Interviewer: The target is a DUF3140 domain-containing protein from Actinomycetes.

Target sequence: MTDHADPGVDMLWEEFHRVVNMSSDELRSWLLTSASGEEGFRSSPDLGVAELGRRVLHVLAKRKGDLTSADVETMNRVVDLVEERRSGAPADAGGRDEWRRELMSVGHDPLRPSGFDSLE

Starting binder sequence: MEKELEDFRQLLKRLYKRGTVTEEELRRVRIRLQELKDEVEKAGHISLNVYILWRLVQRLLRKIVRLFKEKHPEDEGIQEELREIKEILR

Predicted structure:
């Protein structure tokens, strides 16, 4: 889909990797463990986010030159989601725990240093 | 259209990095945003690269609105321009 002279894809790829600050192995492990245990008993509606997280794993396994339009949409959705959720971070401890878990499910741990809020 | 979006993105990036803005600068941003939005909507077909650039511009503008809303809380002119930009981005 994309080629080497597509500067939009280049910029999106960079933005995506600034946002996704968990490794593929970390995200995979998180998705496996977050579906289990006591967290699953309390929360319900993160199936769409977990599916997006699995799509992130597929994107992380690709070279930039192999991205499809579906991959571009995945990257746009992740960056948009992280921006939206970080702009509305909850103040209370319980809400912040759910907020962090949701973001981690797409590969973004908001408690880690990242380039999310900065531009080059 | 691609060049125009990239030029706009670069302007927005400079404003964001500078960290402050005037009402006149925001008014020019709002007018330019509306012109580009009209061009994108009028086009019957846009390339993937143009689509991506348009999404990038919108995300950068949302960051700008948040930053300058906080930086200029008592400036009514700036707050009005920011509100109008946010409405265009809906």
């Amino acid at each position: 889909m994309t080629d080497h002279a597509d500067p939009g894809v280049d910029m999106l790829w960079e933005e995506f990797h600034r946002v996704v600050n968990m490794s593929s192995d970390e995200l995979r492990s998180w998705l496996l463990t977050s579906a289990s245990g006591e967290e699953g008993f309390r929360s319900s509606p993160d199936l769409g986010v977990a599916e997006l997280g699995r799509r992130v794993l597929h994107v992380l396994a690709k070279r930039k030159g192999d991205l499809t339009s579906a991959d571009v949409e995945t990257m746009n959705r992740v960056v948009d989601l992280v921006e939206e959720r970080r702009s509305g971070a909850p103040a209370d401890a319980g809400g912040r725990d759910e907020w962090r878990r949701e973001l981690m499910s797409v590969g973004h741990d908001p408690l880690r240093p990242s380039g999310f809020d900065s531009l080059e | 259209m691609e060049k125009e979006l990239e030029d706009f993105r670069q302007l927005l990036k400079r404003l964001y990095k500078r960290g402050t803005v005037t009402e006149e600068e925001l008014r020019r941003v709002r007018i330019r945003l509306q012109e580009l939005k009209d061009e994108v909507e009028k086009a019957g077909h846009i390339s993937l690269n143009v689509y991506i650039l348009w999404r990038l511009v919108q995300r950068l503008l949302r960051k700008i609105v948040r930053l300058f809303k906080e930086k200029h809380p008592e400036d009514e002119g700036i707050q009005e321009e920011l509100r109008e930009i946010k409405e265009i981005l809906r």

Designer: All structures and effects discussed here are a model's predictions, plausible but unconfirmed by experiment.

Interviewer: What happens on changing the binder's isoleucine 31 to lysine in helix 2 and asparagine 49 to leucine in helix 3?

Designer: The mutant is predicted to bind worse than the starting design, which remains our reference, the best so far. Neither can be placed reliably on the target, so contacts offer no explanation.

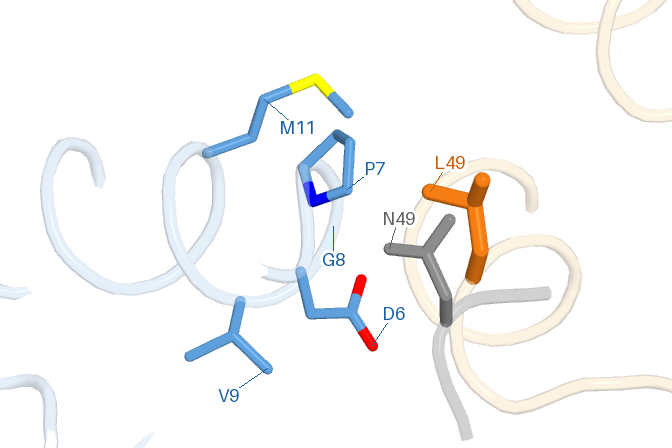
Asparagine 49 to leucine, with the old side chain gray, the new one orange, and target Asp6, Pro7, Gly8, Val9 and Met11 blue. Throughout, dashed lines are the polar contacts of just the one model drawn; the text goes by what most predictions agree on, which may be fewer bonds.

Interviewer: And asparagine 49 to phenylalanine with leucine 53 to tyrosine, both in helix 3?

Designer: The predicted effect is negative. With both aromatic rings added, the binder's position remains too uncertain to interpret.

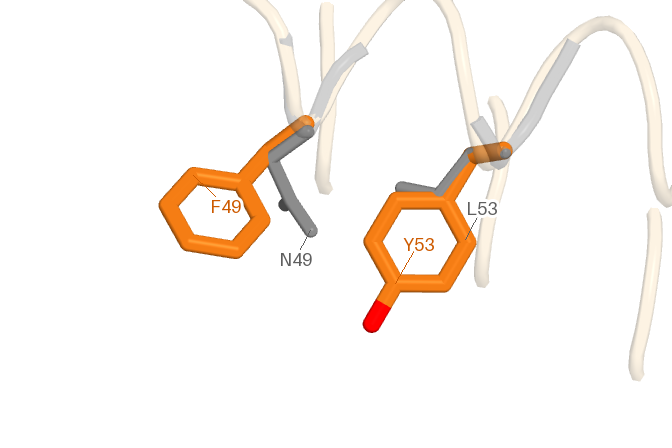
Asparagine 49 to phenylalanine and leucine 53 to tyrosine, with the old binder overlaid on the new pose.

Interviewer: What about lysine 17 to asparagine in helix 1, with tyrosine 51 to isoleucine in helix 3?

Designer: That pair is computed to be unfavorable. It removes a charge and an aromatic ring, but no dependable arrangement shows which matters.

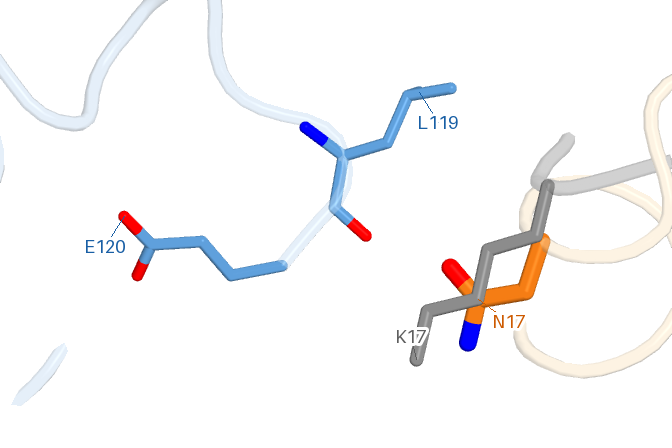
Lysine 17 to asparagine, with target Leu119 and Glu120.

Interviewer: How does glutamate 6 to tyrosine, in helix 1, fare?

Designer: It is predicted to bind far better and becomes the reference. The binder now has a well-defined position, with its Tyr6 against target Met11. An aromatic ring probably suits that nonpolar side chain better than a carboxylate, which is costly to remove from water.

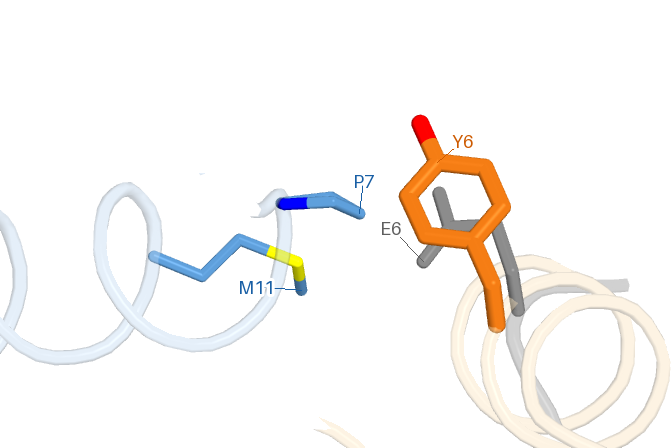
Glutamate 6 to tyrosine, with target Pro7 and Met11.

Interviewer: And lysine 42 to glycine, in helix 2?

Designer: The predicted effect is neutral, so Lys42 stays. Neither residue makes lasting contact with the target.

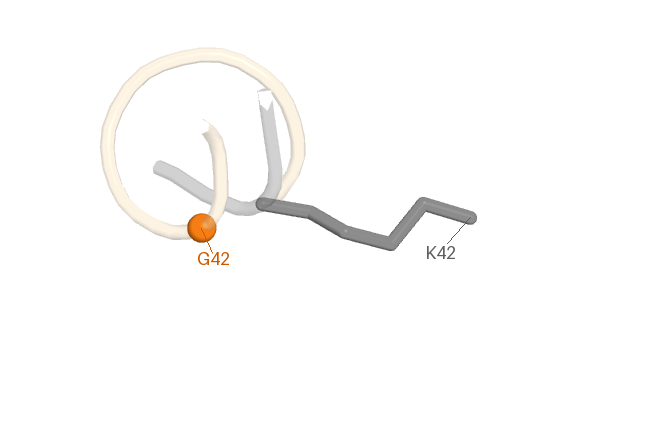
Lysine 42 to glycine on the binder.

Interviewer: What of lysine 13 to arginine with tyrosine 16 to methionine, in helix 1?

Designer: Together they are predicted to destabilize the complex greatly. Lys13 rests against target Leu119 and Glu120, whereas arginine only grazes Glu120. Methionine keeps tyrosine's contact with Leu119. Elsewhere, binder Asn49 leaves target Asp6, Leu60 leaves target Leu119, and Arg62 loses its salt bridge to target Asp80. The disturbance seems to spread, though neither replacement can be blamed alone.

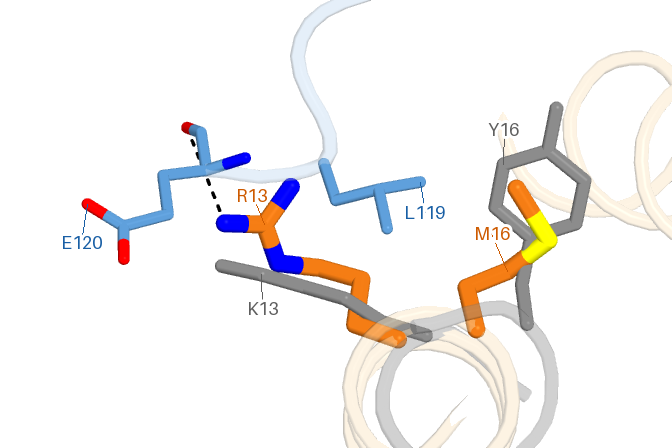
Lysine 13 to arginine and tyrosine 16 to methionine, with target Leu119 and Glu120.

Interviewer: How about arginine 9 to histidine in helix 1 and arginine 66 to aspartate in helix 3?

Designer: Predicted binding is about the same, and the reference stands. Histidine only brushes target Met11 and loses arginine's hydrogen bond to the target's Glu120 backbone. Aspartate gives up contact with target Glu83 and Ser87. Binder Arg62 loses its bridge to target Asp80, but Lys17 and Lys63 gain bridges to target Glu120 and Glu83, respectively, perhaps compensating.

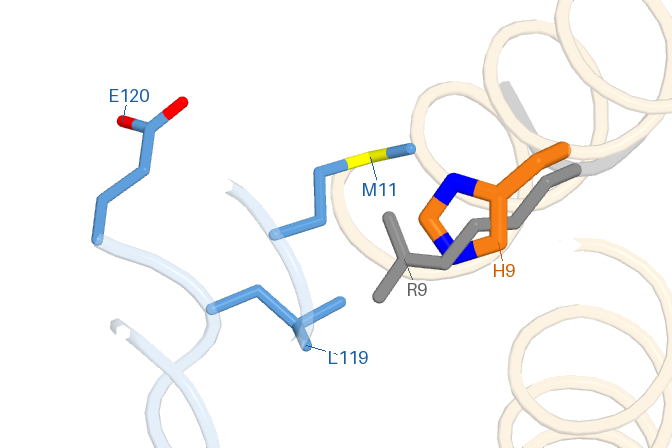
Arginine 9 to histidine, with target Met11, Leu119 and Glu120.

Interviewer: And leucine 61 to alanine in helix 3, with arginine 90 to glutamine at the binder's tail?

Designer: The predicted effect is positive, and both join the reference. Neither position steadily touches the target before or after, and binder Lys63 loses its packing against target Glu83, so the contacts leave this gain unexplained.

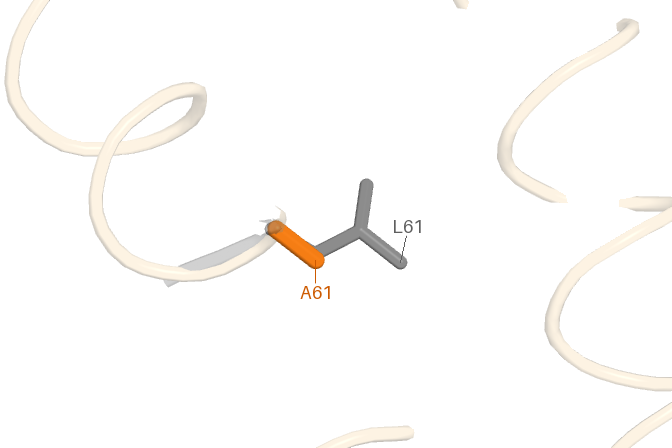
Leucine 61 to alanine on the binder.

Interviewer: What does lysine 13 to methionine do?

Designer: It is computed to be unfavorable. Methionine still meets target Glu120, but both it and binder Leu60 lose target Leu119. Lysine may fit better because it offers a nonpolar stem plus a positive tip near the target's acidic end.

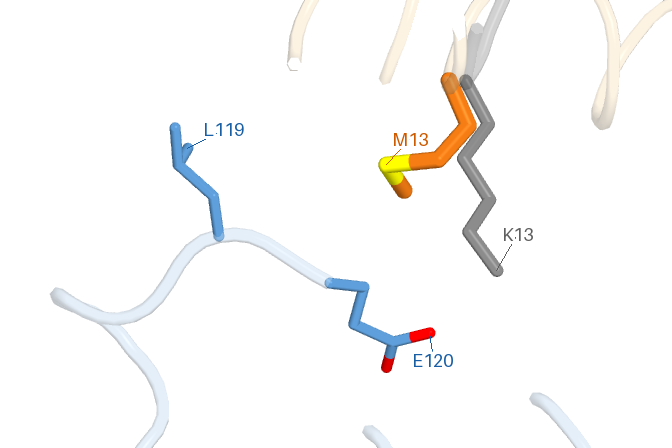
Lysine 13 to methionine, with target Leu119 and Glu120.

Interviewer: And glutamine 10 to phenylalanine, in helix 1?

Designer: This mutant is predicted to bind worse. Glutamine lightly touches target Met11, whereas the ring finds no consistent partner, and binder Leu60 slips off target Leu119.

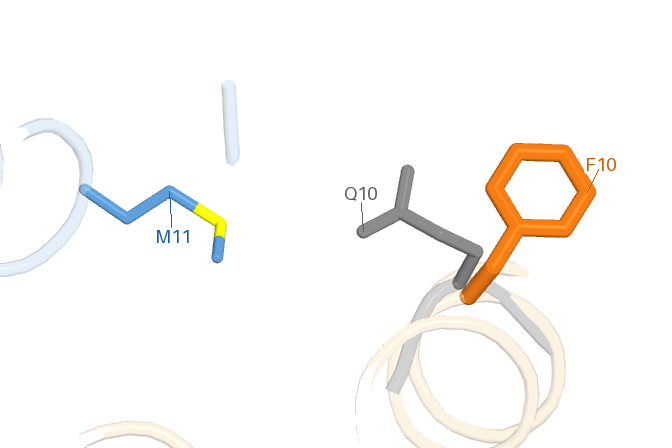
Glutamine 10 to phenylalanine, with target Met11.

Interviewer: What about glutamine 10 to tyrosine?

Designer: Its predicted effect is also negative, so Gln10 stays. The light contact with target Met11 again disappears, suggesting that this position cannot present a ring to the methionine as position 6 does.

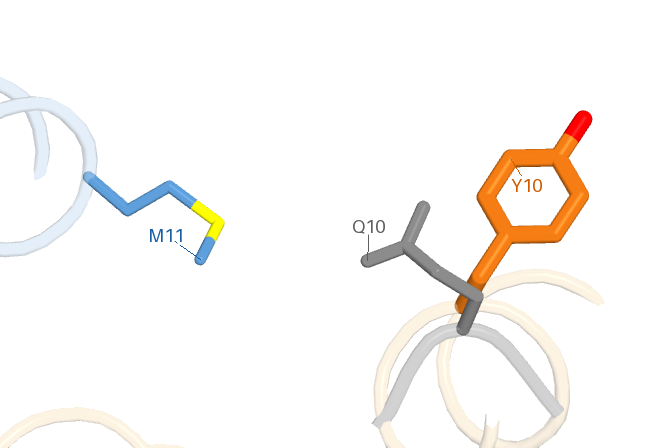
Glutamine 10 to tyrosine, with target Met11.

Interviewer: How does leucine 60 to alanine, in helix 3, fare?

Designer: It is predicted to stabilize the complex greatly, giving a new reference. Alanine still nestles against target Leu119. Binder Arg9 and Tyr16 gain hydrogen bonds to the target backbone at Glu120 and Asp117, respectively, so the smaller side chain may let that loop settle better. This apparently outweighs Arg9 approaching the target's positive Arg18, and binder Asn49 losing a hydrogen bond to target Gly8.

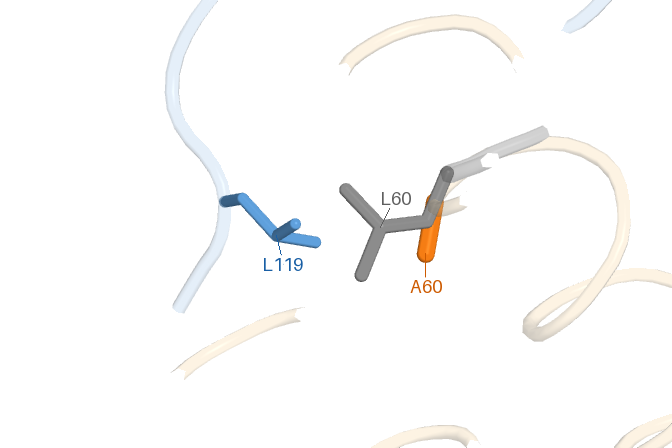
Leucine 60 to alanine, with target Leu119.

Interviewer: And asparagine 49 to leucine, by itself?

Designer: The computed effect is neutral, so it is not kept. Leucine lies against target Asp6, which asparagine only skims. Binder Leu48 reaches target Met1 and Arg59 packs against target Asn76, without evident benefit.

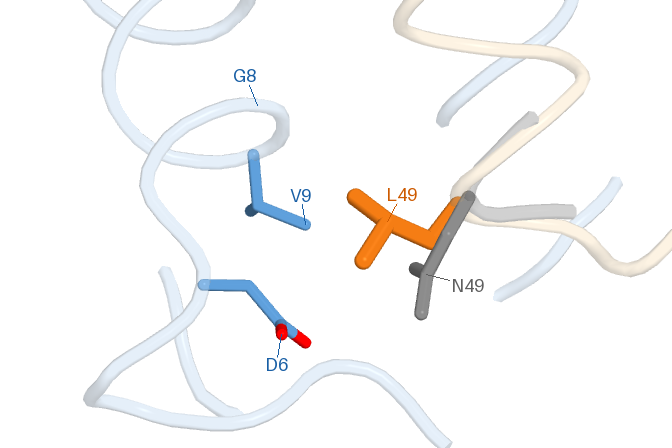
Asparagine 49 to leucine, with target Asp6, Gly8 and Val9.

Interviewer: What of asparagine 49 to lysine?

Designer: Predicted binding hardly changes, and asparagine stays. Despite its opposite charge, lysine merely grazes target Asp6, forming no salt bridge. Binder Leu56 and Arg59 add contacts with target Glu15 and Asn76.

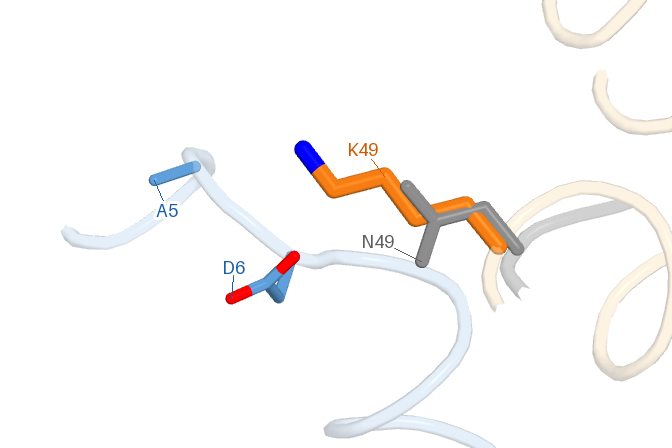
Asparagine 49 to lysine, with target Ala5 and Asp6.

Interviewer: And leucine 53 to tyrosine alone?

Designer: It is predicted to bind about as well, leaving the reference unchanged. Tyrosine keeps leucine's contact with target Gly8 and hydrogen bonds to its backbone, while binder Arg59 gains packing against target Asn76. In a possible trade, binder Tyr6 loses target Pro7 and Leu56 loses target Gly8.

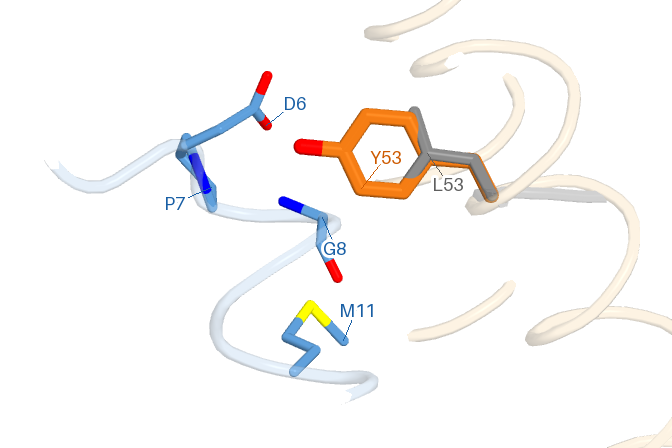
Leucine 53 to tyrosine, with target Asp6, Pro7, Gly8 and Met11.

Interviewer: How about arginine 66 to lysine, in helix 3?

Designer: That is computed to be neither favorable nor unfavorable, so arginine remains. Its contact with target Ser87 disappears in the mutant, and binder Arg62 takes over from Lys63 in bridging target Glu83, which thus keeps a positive partner.

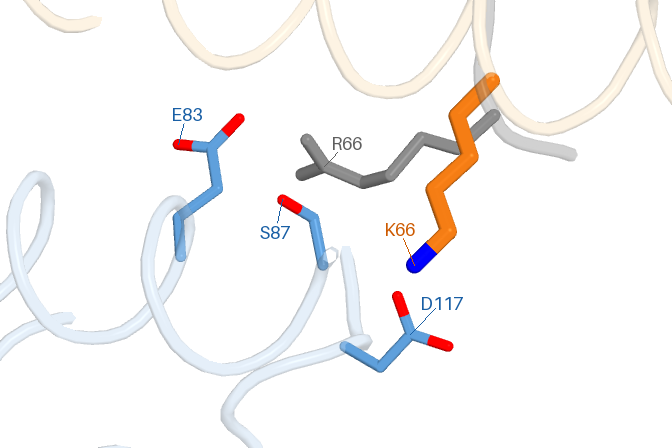
Arginine 66 to lysine, with target Glu83, Ser87 and Asp117.

Interviewer: What comes of leucine 53 to valine with arginine 59 to tyrosine, also in helix 3?

Designer: The predicted effect is strongly negative. Arg59 forms salt bridges with target Glu15 and Asp80 and a hydrogen bond to target Asn76; tyrosine only leans on target Val79 and Glu83. Valine scarcely reaches target Gly8. The binder shifts, losing the bonds from Arg9 and Lys17 to target Glu120, and Leu48's contact with target Ser69. Removing the charge between two acids is a plausible cause, but valine may contribute.

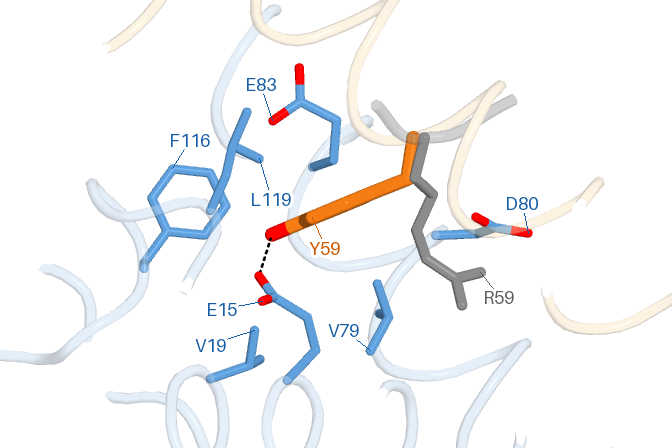
Arginine 59 to tyrosine, with target residues including Glu15, Val79, Asp80 and Glu83.

Interviewer: And leucine 48 to methionine, in helix 3?

Designer: Computed stability is essentially unchanged, so leucine stays. Both nonpolar side chains cover target Ser69 and Val72. Added contacts from binder Tyr51 and Arg59 to target Val72 and Asn76 bring no clear advantage.

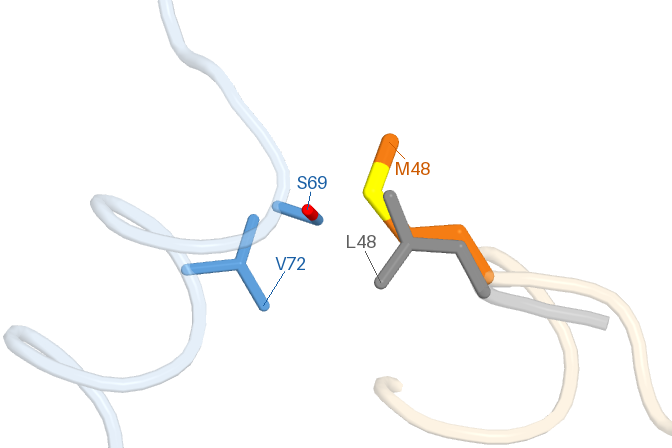
Leucine 48 to methionine, with target Ser69 and Val72.

Interviewer: What about tyrosine 16 to phenylalanine with asparagine 49 to glutamate?

Designer: Their predicted effect is neutral, and neither is kept. Phenylalanine holds target Leu119 but, lacking the hydroxyl, loses the hydrogen bond to target Asp117. Glutamate bonds to the target backbone at Gly8 and Val9, yet sits against the target's similarly charged Asp6. Binder Arg62 again replaces Lys63 at target Glu83. Gains and losses may cancel.

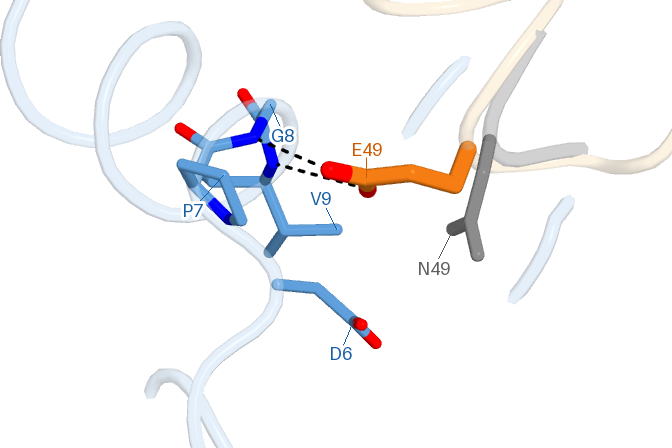
Asparagine 49 to glutamate, with target Asp6, Pro7, Gly8 and Val9.

Interviewer: Which design comes out best overall?

Designer: The one combining glutamate 6 to tyrosine, leucine 60 to alanine, leucine 61 to alanine and arginine 90 to glutamine. It is predicted to bind far better than the start, with a confidently modelled interface.

Its sequence: MEKELYDFRQLLKRLYKRGTVTEEELRRVRIRLQELKDEVEKAGHISLNVYILWRLVQRAARKIVRLFKEKHPEDEGIQEELREIKEILQ

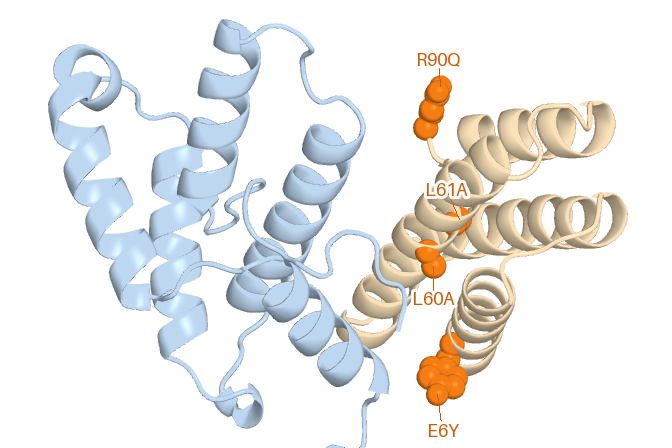
The final complex, with the target pale blue, the binder pale orange and the replaced side chains as orange spheres.

Interviewer: What does this target want from a binder?

Designer: The predictions favor an interface carried by helices 1 and 3, with the clearest support for tyrosine at binder position 6, against target Pro7 and Met11, and a small residue at 60, against target Leu119. Binder Arg9, Lys13, Tyr16 and Lys17 hold the target's terminal loop. Nonpolar side chains at 48, 52, 53 and 56 cover the patch around target Gly8 and Val72, while positive ones at 55, 59 and 63 meet the acidic surface of target Glu15, Asp80 and Glu83.

Binder positions 49 and 66 appear more tolerant. The predictions argue against aromatic rings at 10, methionine at 13, arginine at 13 paired with methionine at 16, and valine at 53 paired with tyrosine at 59.